The target was the NIF system FeS cluster assembly protein NifU, from the Terrabacteria group.

Target sequence: MYGPKIIEHFQNPRCAGKIPDADGVATIAEGCGDVFRFYVKVRDNRLEKVRYEVKGCPVAIACCSMTAVLAEGKTLVEAMQITNQVVEKALGGLPPEKKHCSNLAADALYEAIQDYLYKRALEGKTSPARSSGDDWRNLYLQRETPGSKGNWR

Starting minibinder: PSEREELIEDIKLGIMMYESKKKMYEDRLASGKGLSEEMRERLKKAVKMLKEHIAKAKKRLKEVEQ

This is the structural model for those sequences.
């Protein structure tokens, strides 16, 4: 049984959707089918807009929704401090078997911010695409193996 | 803040983020625990790529700050 904050954010997800012409975009996909995609729009070193698409269980949806709520309006420095633990606490705790969902949501936001900063640092050059054999952005995430399916939100 | 000041801050943040990721991968390589040869090689390539990106970003930061 999920806690009330998880239910609220699963049933009424905040900030779901895409950003056309986003300043930063990142997708974290587990080999089992879960997908976490974040979009950010940046102005004055702040996250002017945060949106996401998620394919996963109700907890995955709630984690993305809460992550977006916590992040929107924050400075980039403040937003980079939104960890899995911050997201989990804001949702009132997660089921033990679903704790990875807050990691994936927080990491997807972090990677979207990194995508923006990378392009800024290299005069607008495209971020290195994930190559077939060189997945450097997510190597540390491969210790966890979450495995759930869901629909896009 | 001016557009130049915003760019300088963004580049500094980007460098900081890449250095943090590089250190995380370097620490995993140094520990050696649970690493297949394939994963070790992927981490080495990732560290090399991160070093190159950091160098480019630092060069640009110096140019923008002039």
């Amino acid at each position: 049984m999920y806690g009330p904050k998880i239910i609220e954010h699963f049933q009424n997800p905040r900030c779901a959707g895409k950003i056309p012409d986003a300043d930063g975009v990142a997708t974290i996909a587990e080999g089992c089918g879960d997908v976490f995609r974040f979009y950010v729009k940046v102005r004055d070193n702040r996250l002017e807009k945060v949106r996401y698409e998620v394919k996963g269980c109700p907890v995955a949806i709630a984690c993305c929704s809460m992550t977006a709520v916590l992040a929107e309006g924050k400075t980039l420095v403040e937003a980079m401090q939104i960890t899995n633990q911050v997201v989990e606490k804001a949702l009132g705790g997660l089921p033990p078997e679903k704790k990875h969902c807050s990691n994936l949501a927080a990491d997807a936001l972090y990677e979207a911010i990194q995508d923006y900063l990378y392009k800024r640092a290299l005069e607008g050059k495209t971020s290195p695409a994930r190559s077939s054999g060189d997945d450097w952005r997510n190597l540390y995430l491969q210790r966890e193996t979450p495995g759930s399916k869901g629909n896009w939100r | 803040p001016s557009e130049r000041e915003e760019l300088i801050e963004d580049i500094k943040l980007g460098i900081m983020m890449y250095e943090s990721k590089k250190k995380m991968y370097e620490d995993r390589l140094a520990s050696g625990k649970g690493l297949s040869e394939e994963m070790r090689e992927r981490l080495k390539k990732a560290v090399k790529m991160l070093k190159e990106h950091i160098a480019k970003a630092k060069k640009r930061l110096k140019e923008v700050e002039q």

All structures and binding effects described here were computed, not measured.

## Mutant 1: Leu13

With tryptophan in place of the binder's Leu13, the predicted result was a large loss of binding relative to the starting design. This leucine, in helix 1, had nestled against the target's Leu76, Val77 and Leu117. The mutant could not be placed reliably on NifU, which suggests that an indole ring was too bulky for that hydrophobic patch.

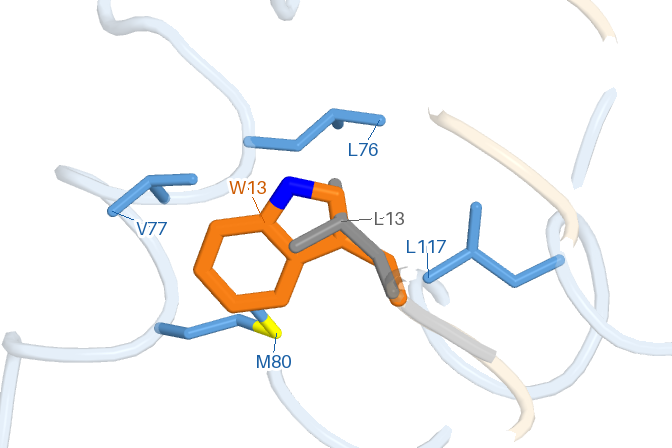
Tryptophan (orange) in place of Leu13 (gray), overlaid on the earlier pose, with target residues Leu76, Val77, Met80 and Leu117 in blue. The close-ups each come from a single predicted structure, whose polar contacts are dashed; a bond that most other predictions lack is treated as absent in the text.

## Mutant 2: Ile11

With tryptophan in place of Ile11, modelled recognition of the target was far poorer than in the starting design. The helix 1 isoleucine had rested on the target's Ala121, and no trustworthy complex emerged without it. Packing against an alanine brings helices close together, probably too close for tryptophan.

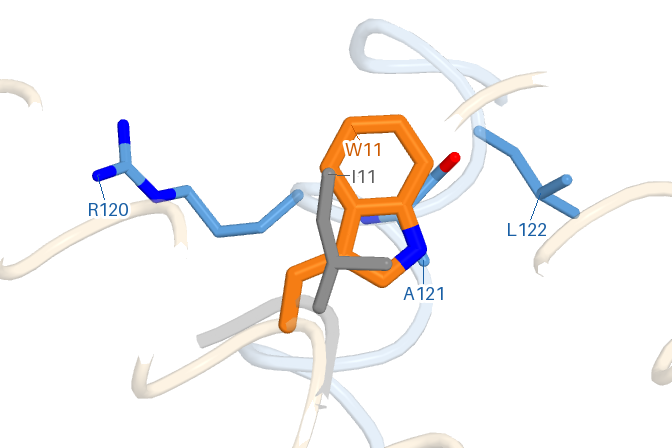
Tryptophan in place of Ile11, overlaid on the earlier pose beside the target's Arg120, Ala121 and Leu122.

## Mutant 3: Lys21

Tryptophan in place of Lys21, computed against the starting design, came out strongly negative for binding. From helix 1, the lysine had formed a salt bridge with the target's Glu111 and leaned on its Trp136. The mutant's binding mode was uncertain, so either lost charge or added bulk could have been responsible.

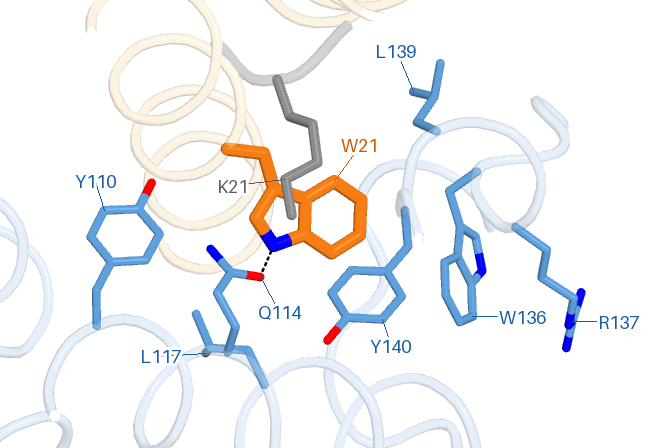
Tryptophan in place of Lys21, near the target's Gln114, Trp136 and Tyr140.

## Mutant 4: Leu43

The mutant with phenylalanine in place of Leu43 behaved in the prediction as a severely compromised binder next to the starting design. Leu43, in helix 2, had touched the target's Leu139. No convincing arrangement was found for the mutant, perhaps because a rigid ring could not fit where the branched chain had.

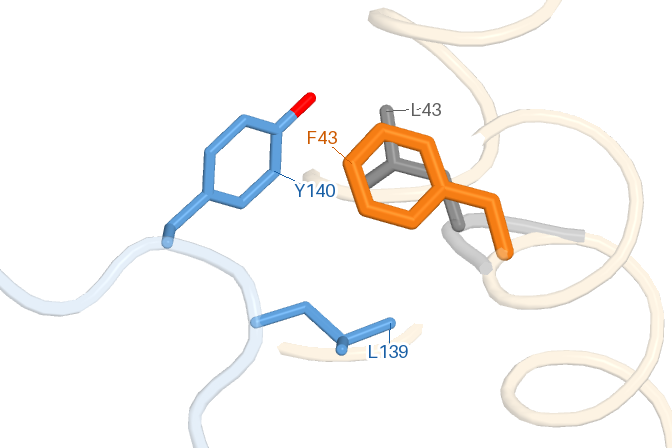
Phenylalanine in place of Leu43, with the target's Leu139 and Tyr140.

## Mutant 5: Lys21

Predicted affinity with methionine in place of Lys21 fell far below that of the starting design. Methionine is close to lysine in size and might have kept the contact with the target's Trp136, but it cannot form a salt bridge with Glu111. The complex was again poorly defined, pointing to lost polarity more than bulk.

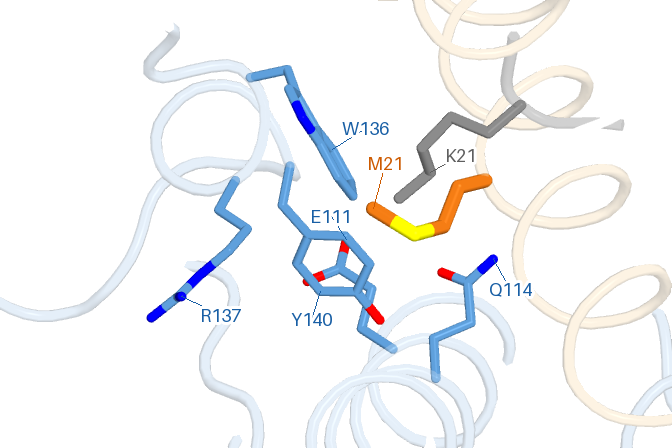
Methionine in place of Lys21, near the target's Glu111, Gln114 and Trp136.

## Mutant 6: Gly14

Valine in place of Gly14 was expected to bind much more weakly than the starting design. The glycine, in helix 1, had only grazed the target's Leu117, and the mutant found no dependable fit. Having no side chain here may have been what let the helix approach closely.

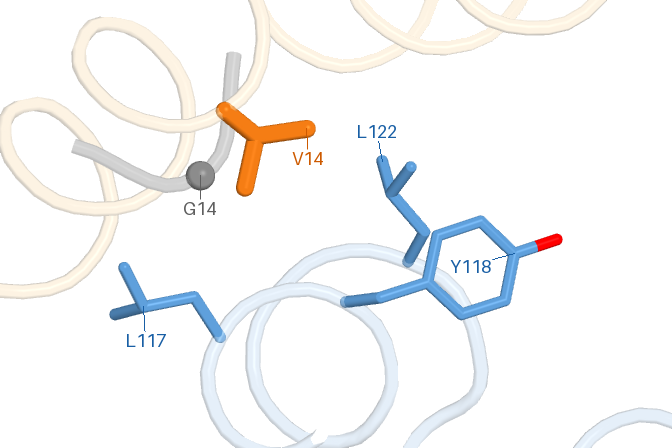
Valine in place of Gly14, with the target's Leu117, Tyr118 and Leu122.

## Mutant 7: Glu6

For arginine in place of Glu6, predicted binding was level with the starting design, and the substitution was not kept. The helix 1 glutamate had sat near a like charge, the target's Asp44. Arginine formed a salt bridge with that aspartate and touched the neighbouring Asn45. These contacts looked favorable and did not explain the lack of gain.

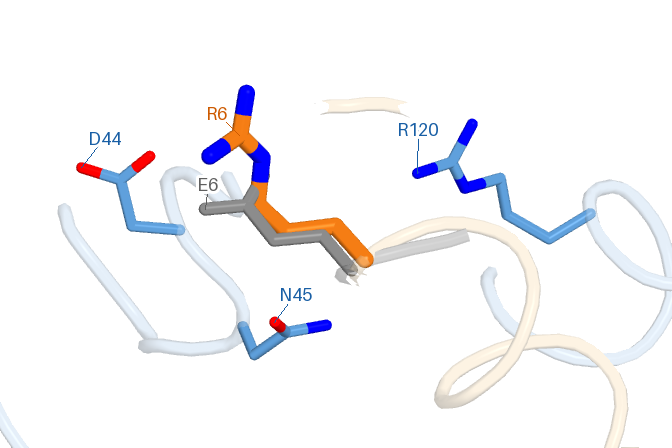
Arginine in place of Glu6, with the target's Asp44, Asn45 and Arg120.

## Mutant 8: Leu7

With aspartate in place of Leu7, computed recognition was much poorer than in the starting design. The helix 1 leucine had lain against the target's Arg120. Aspartate offered an opposite charge yet gave no credible complex, so nonpolar packing along the arginine probably mattered more at this position.

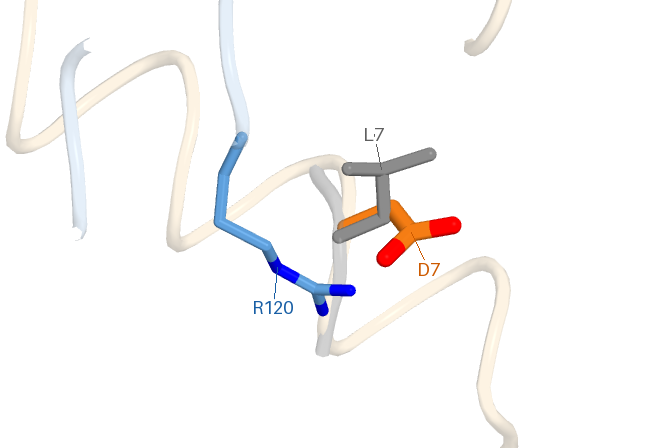
Aspartate in place of Leu7, overlaid on the earlier pose beside the target's Arg120.

## Mutant 9: Arg42

Lysine in place of Arg42, computed against the starting design, came out positive for binding and was carried forward. Both side chains reached from helix 2 to the target's Leu139, so the local contact did not explain the gain. Elsewhere, the binder's Met24 and Tyr25 picked up the target's Trp152, and Met24 also met its Arg153, while some packing on its Trp136 and Leu139 disappeared. That rearrangement may have helped.

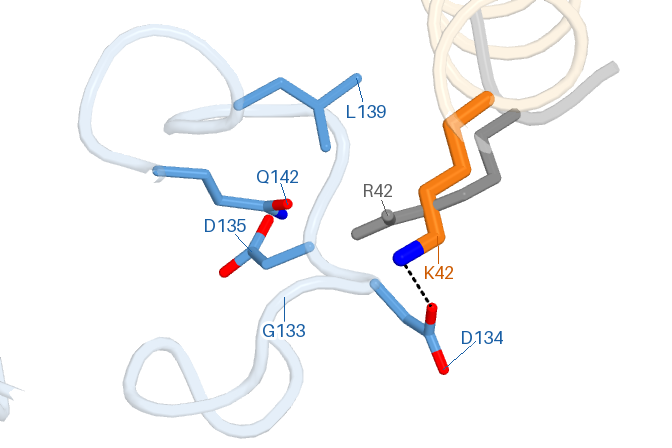
Lysine in place of Arg42, near the target's Asp134, Asp135 and Leu139.

## Mutant 10: Lys21

With arginine in place of Lys21, the mutant was modelled as a poorer binder than the best design so far, which now carried Lys42. Arginine kept lysine's salt bridge to the target's Glu111 and its hydrogen bonds to Gln114 and the Arg137 backbone. The binder's Met24 lost the target's Trp152 and Arg153, but other contacts formed, leaving the cause unclear.

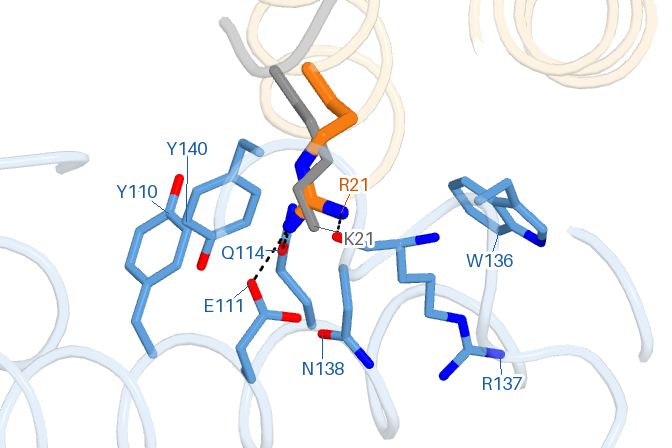
Arginine in place of Lys21, with the target's Glu111, Gln114, Arg137 and Tyr140.

## Mutant 11: Arg60

With valine in place of Arg60, predicted affinity was sharply reduced from the best design so far. The helix 2 arginine had hydrogen-bonded to the target's backbone at Arg120 and Ala121. Valine instead met the target's Tyr118 and Leu122, with the binder sitting differently. Its side chain cannot form hydrogen bonds, so a polar anchor was probably lost.

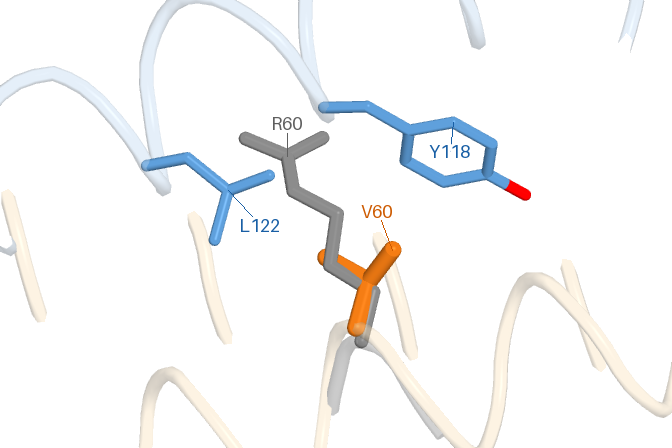
Valine in place of Arg60, with the old binder overlaid on the new pose near the target's Tyr118 and Leu122.

## Mutant 12: Asp10

Glycine in place of Asp10 was expected to give far weaker binding than the best design so far. From helix 1, the aspartate had hydrogen-bonded to the target's Asn45 and Tyr116 and formed a salt bridge with its Arg120. Glycine can supply none of this and may also have loosened the helix. The mutant had no well-defined position on NifU.

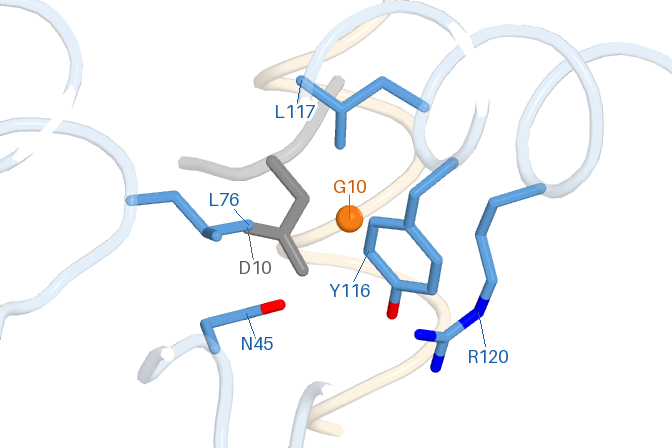
Glycine in place of Asp10, with the target's Asn45, Tyr116 and Arg120.

## Mutant 13: Glu6

For asparagine in place of Glu6, the predicted result was a gain in binding over the best design so far, and it was kept alongside Lys42. Where glutamate had faced the target's Asp44 with a like charge, asparagine hydrogen-bonded to it, while its backbone bonded to the target's Asn45. Arginine had also removed the repulsion, without benefit in the earlier design, so the fit of a short, neutral amide may have been what counted.

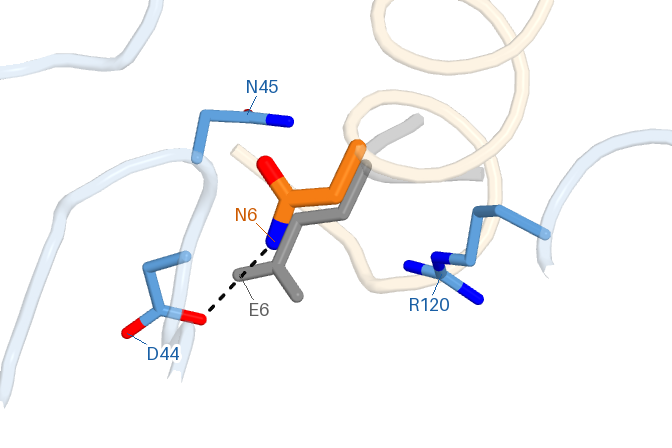
Asparagine in place of Glu6, with the target's Asp44, Asn45 and Arg120.

## Mutant 14: Lys21

With arginine in place of Lys21, now in the presence of Asn6, modelled recognition matched the best design so far, and lysine stayed. Arginine preserved lysine's contacts and added a hydrogen bond to the target's Tyr140. That bond may have offset the cost seen earlier, a reminder that a substitution can fare differently as the surrounding design changes.

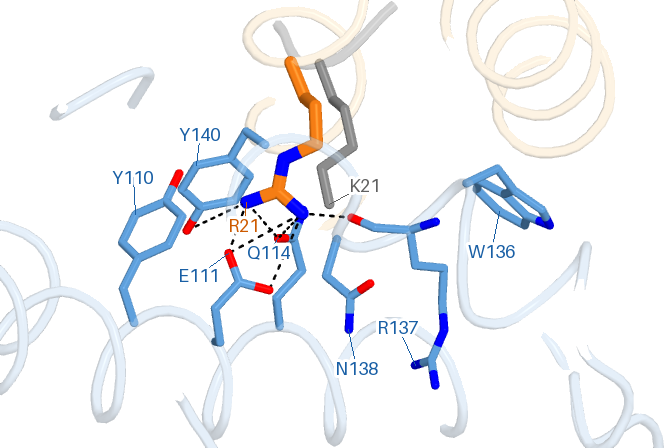
Arginine in place of Lys21, near the target's Glu111, Gln114, Arg137 and Tyr140.

## Mutant 15: Tyr18

Methionine in place of Tyr18, computed against the best design so far, was positive for binding and joined Asn6 and Lys42. The helix 1 tyrosine had touched the target's Gln114, Tyr118, Trp136 and Arg137, whereas methionine kept only Tyr118. However, the binder's Met17 now reached the target's Leu117, and the binder's Ala57 reached Ala121. A slimmer, flexible side chain may have let both helices settle better.

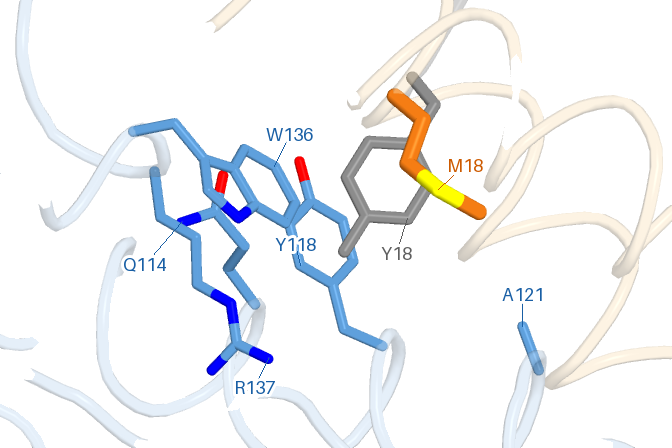
Methionine in place of Tyr18, with the target's Gln114, Tyr118, Trp136 and Arg137.

## Mutant 16: Arg60

With asparagine in place of Arg60, the mutant behaved in the prediction as an improved binder and became the best design so far. Arginine had bonded to the target's Arg120 backbone and touched its Glu123. Asparagine bonded to the backbone of Ala121 and Leu122 and lay against Gly124, suggesting that a short hydrogen-bond donor suited the end of this target helix.

The binder also shifted. Its Met49 gained the target's Leu139, and its Leu50 and His53 gained Tyr140, while its Lys21 gave up the hydrogen bonds to the target's Gln114 and Arg137.

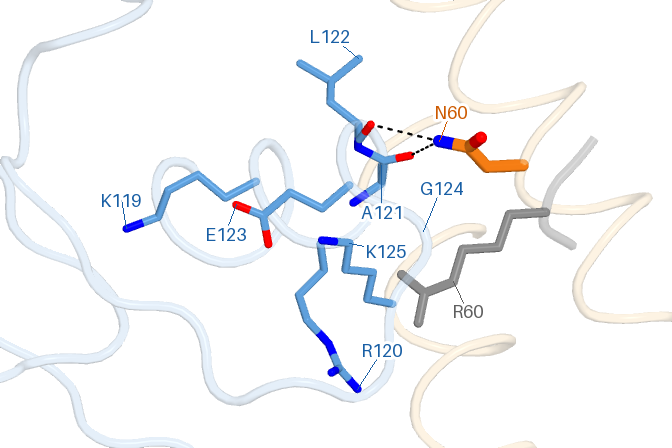
Asparagine in place of Arg60, beside the target's Arg120, Ala121, Leu122, Glu123 and Gly124.

## Mutant 17: Met17

With arginine in place of Met17, computed affinity dropped far below the best design so far. In the middle of helix 1, methionine had fitted among the target's Met80, Tyr110, Gln114 and Leu117. The mutant could not be positioned with any certainty, plausibly because burying a charge in this largely nonpolar patch was too costly.

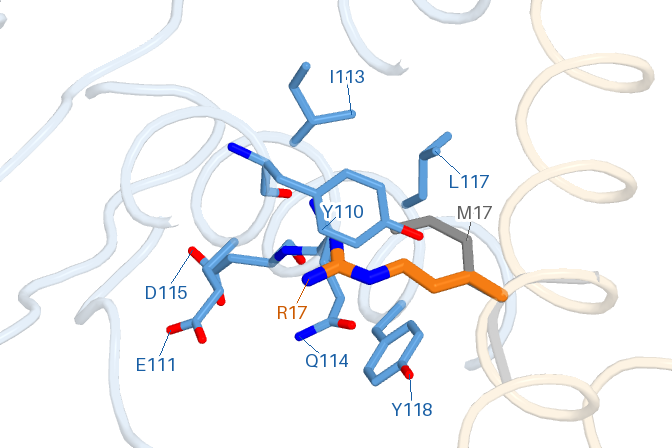
Arginine in place of Met17, overlaid on the earlier pose near the target's Tyr110, Gln114 and Leu117.

## Mutant 18: Glu9

Isoleucine in place of Glu9 was expected to bind on par with the best design so far and was not adopted. Either side chain touched the target's Asn45 from helix 1, so this contact apparently did not depend on charge.

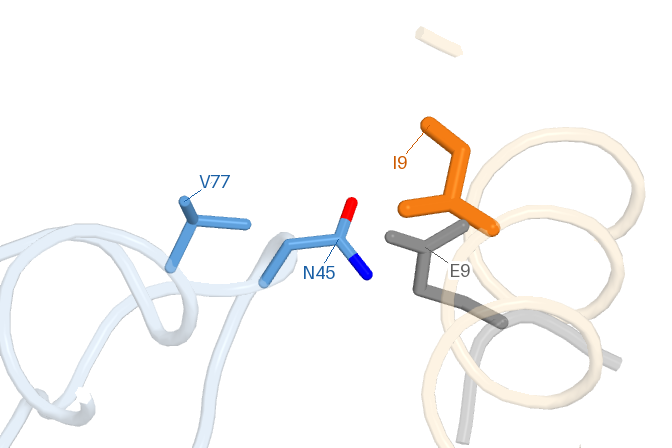
Isoleucine in place of Glu9, with the target's Asn45 and Val77.

## Mutant 19: Glu19

For glutamine in place of Glu19, predicted binding was about equal to the best design so far, which stayed unchanged. Neither residue made lasting contact with NifU from this helix 1 position, which probably explains why removing the charge mattered little.

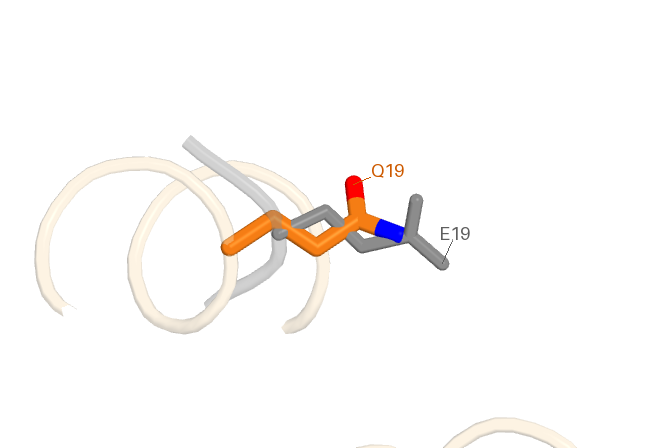
Glutamine in place of Glu19, with no target residue close enough to be drawn.

## The final design and what the predictions favor

The best design overall was mutant 16, carrying asparagine in place of Glu6, methionine in place of Tyr18, lysine in place of Arg42 and asparagine in place of Arg60. It was predicted to bind far better than the starting design, with a confidently modelled interface.

Final sequence: PSERENLIEDIKLGIMMMESKKKMYEDRLASGKGLSEEMREKLKKAVKMLKEHIAKAKKNLKEVEQ

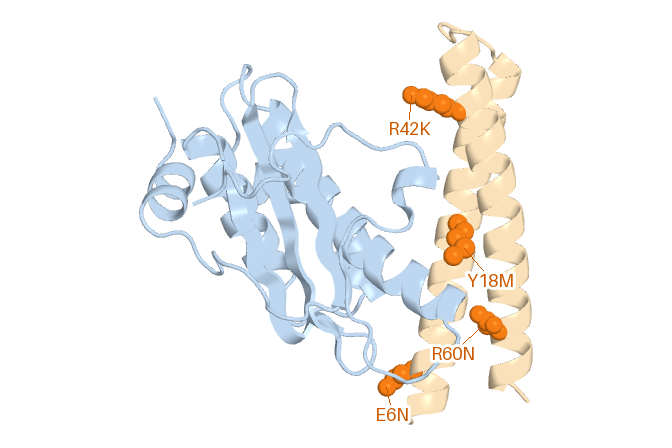
The final complex, with the target in pale blue, the binder in pale orange and the substituted side chains as orange spheres.

The predictions favor a binder whose first helix presents medium-sized nonpolar side chains: Leu7 to the target's Arg120, Ile11 to Ala121, Leu13 and Met17 to the patch around Leu117, and Met18 to Tyr118 and Leu122. Among them, glycine is preferred to valine at position 14. On helix 2, Lys42, Leu43, Met49, Leu50 and His53 hold the target's loop from Leu139 to Leu141.

The favored polar anchors are Asp10, for the target's Asn45, Tyr116 and Arg120, and short amides at binder positions 6 and 60, for the target's Asp44 and the backbone at the end of its helix. Binder position 21 is best left as lysine, although its salt bridge was absent from the final model.

The predictions argue against aromatic bulk at binder positions 11, 13 and 43, aspartate at 7, arginine at 17, glycine at 10, and nonpolar replacements at 21 or 60. Positions 9 and 19 appear more tolerant.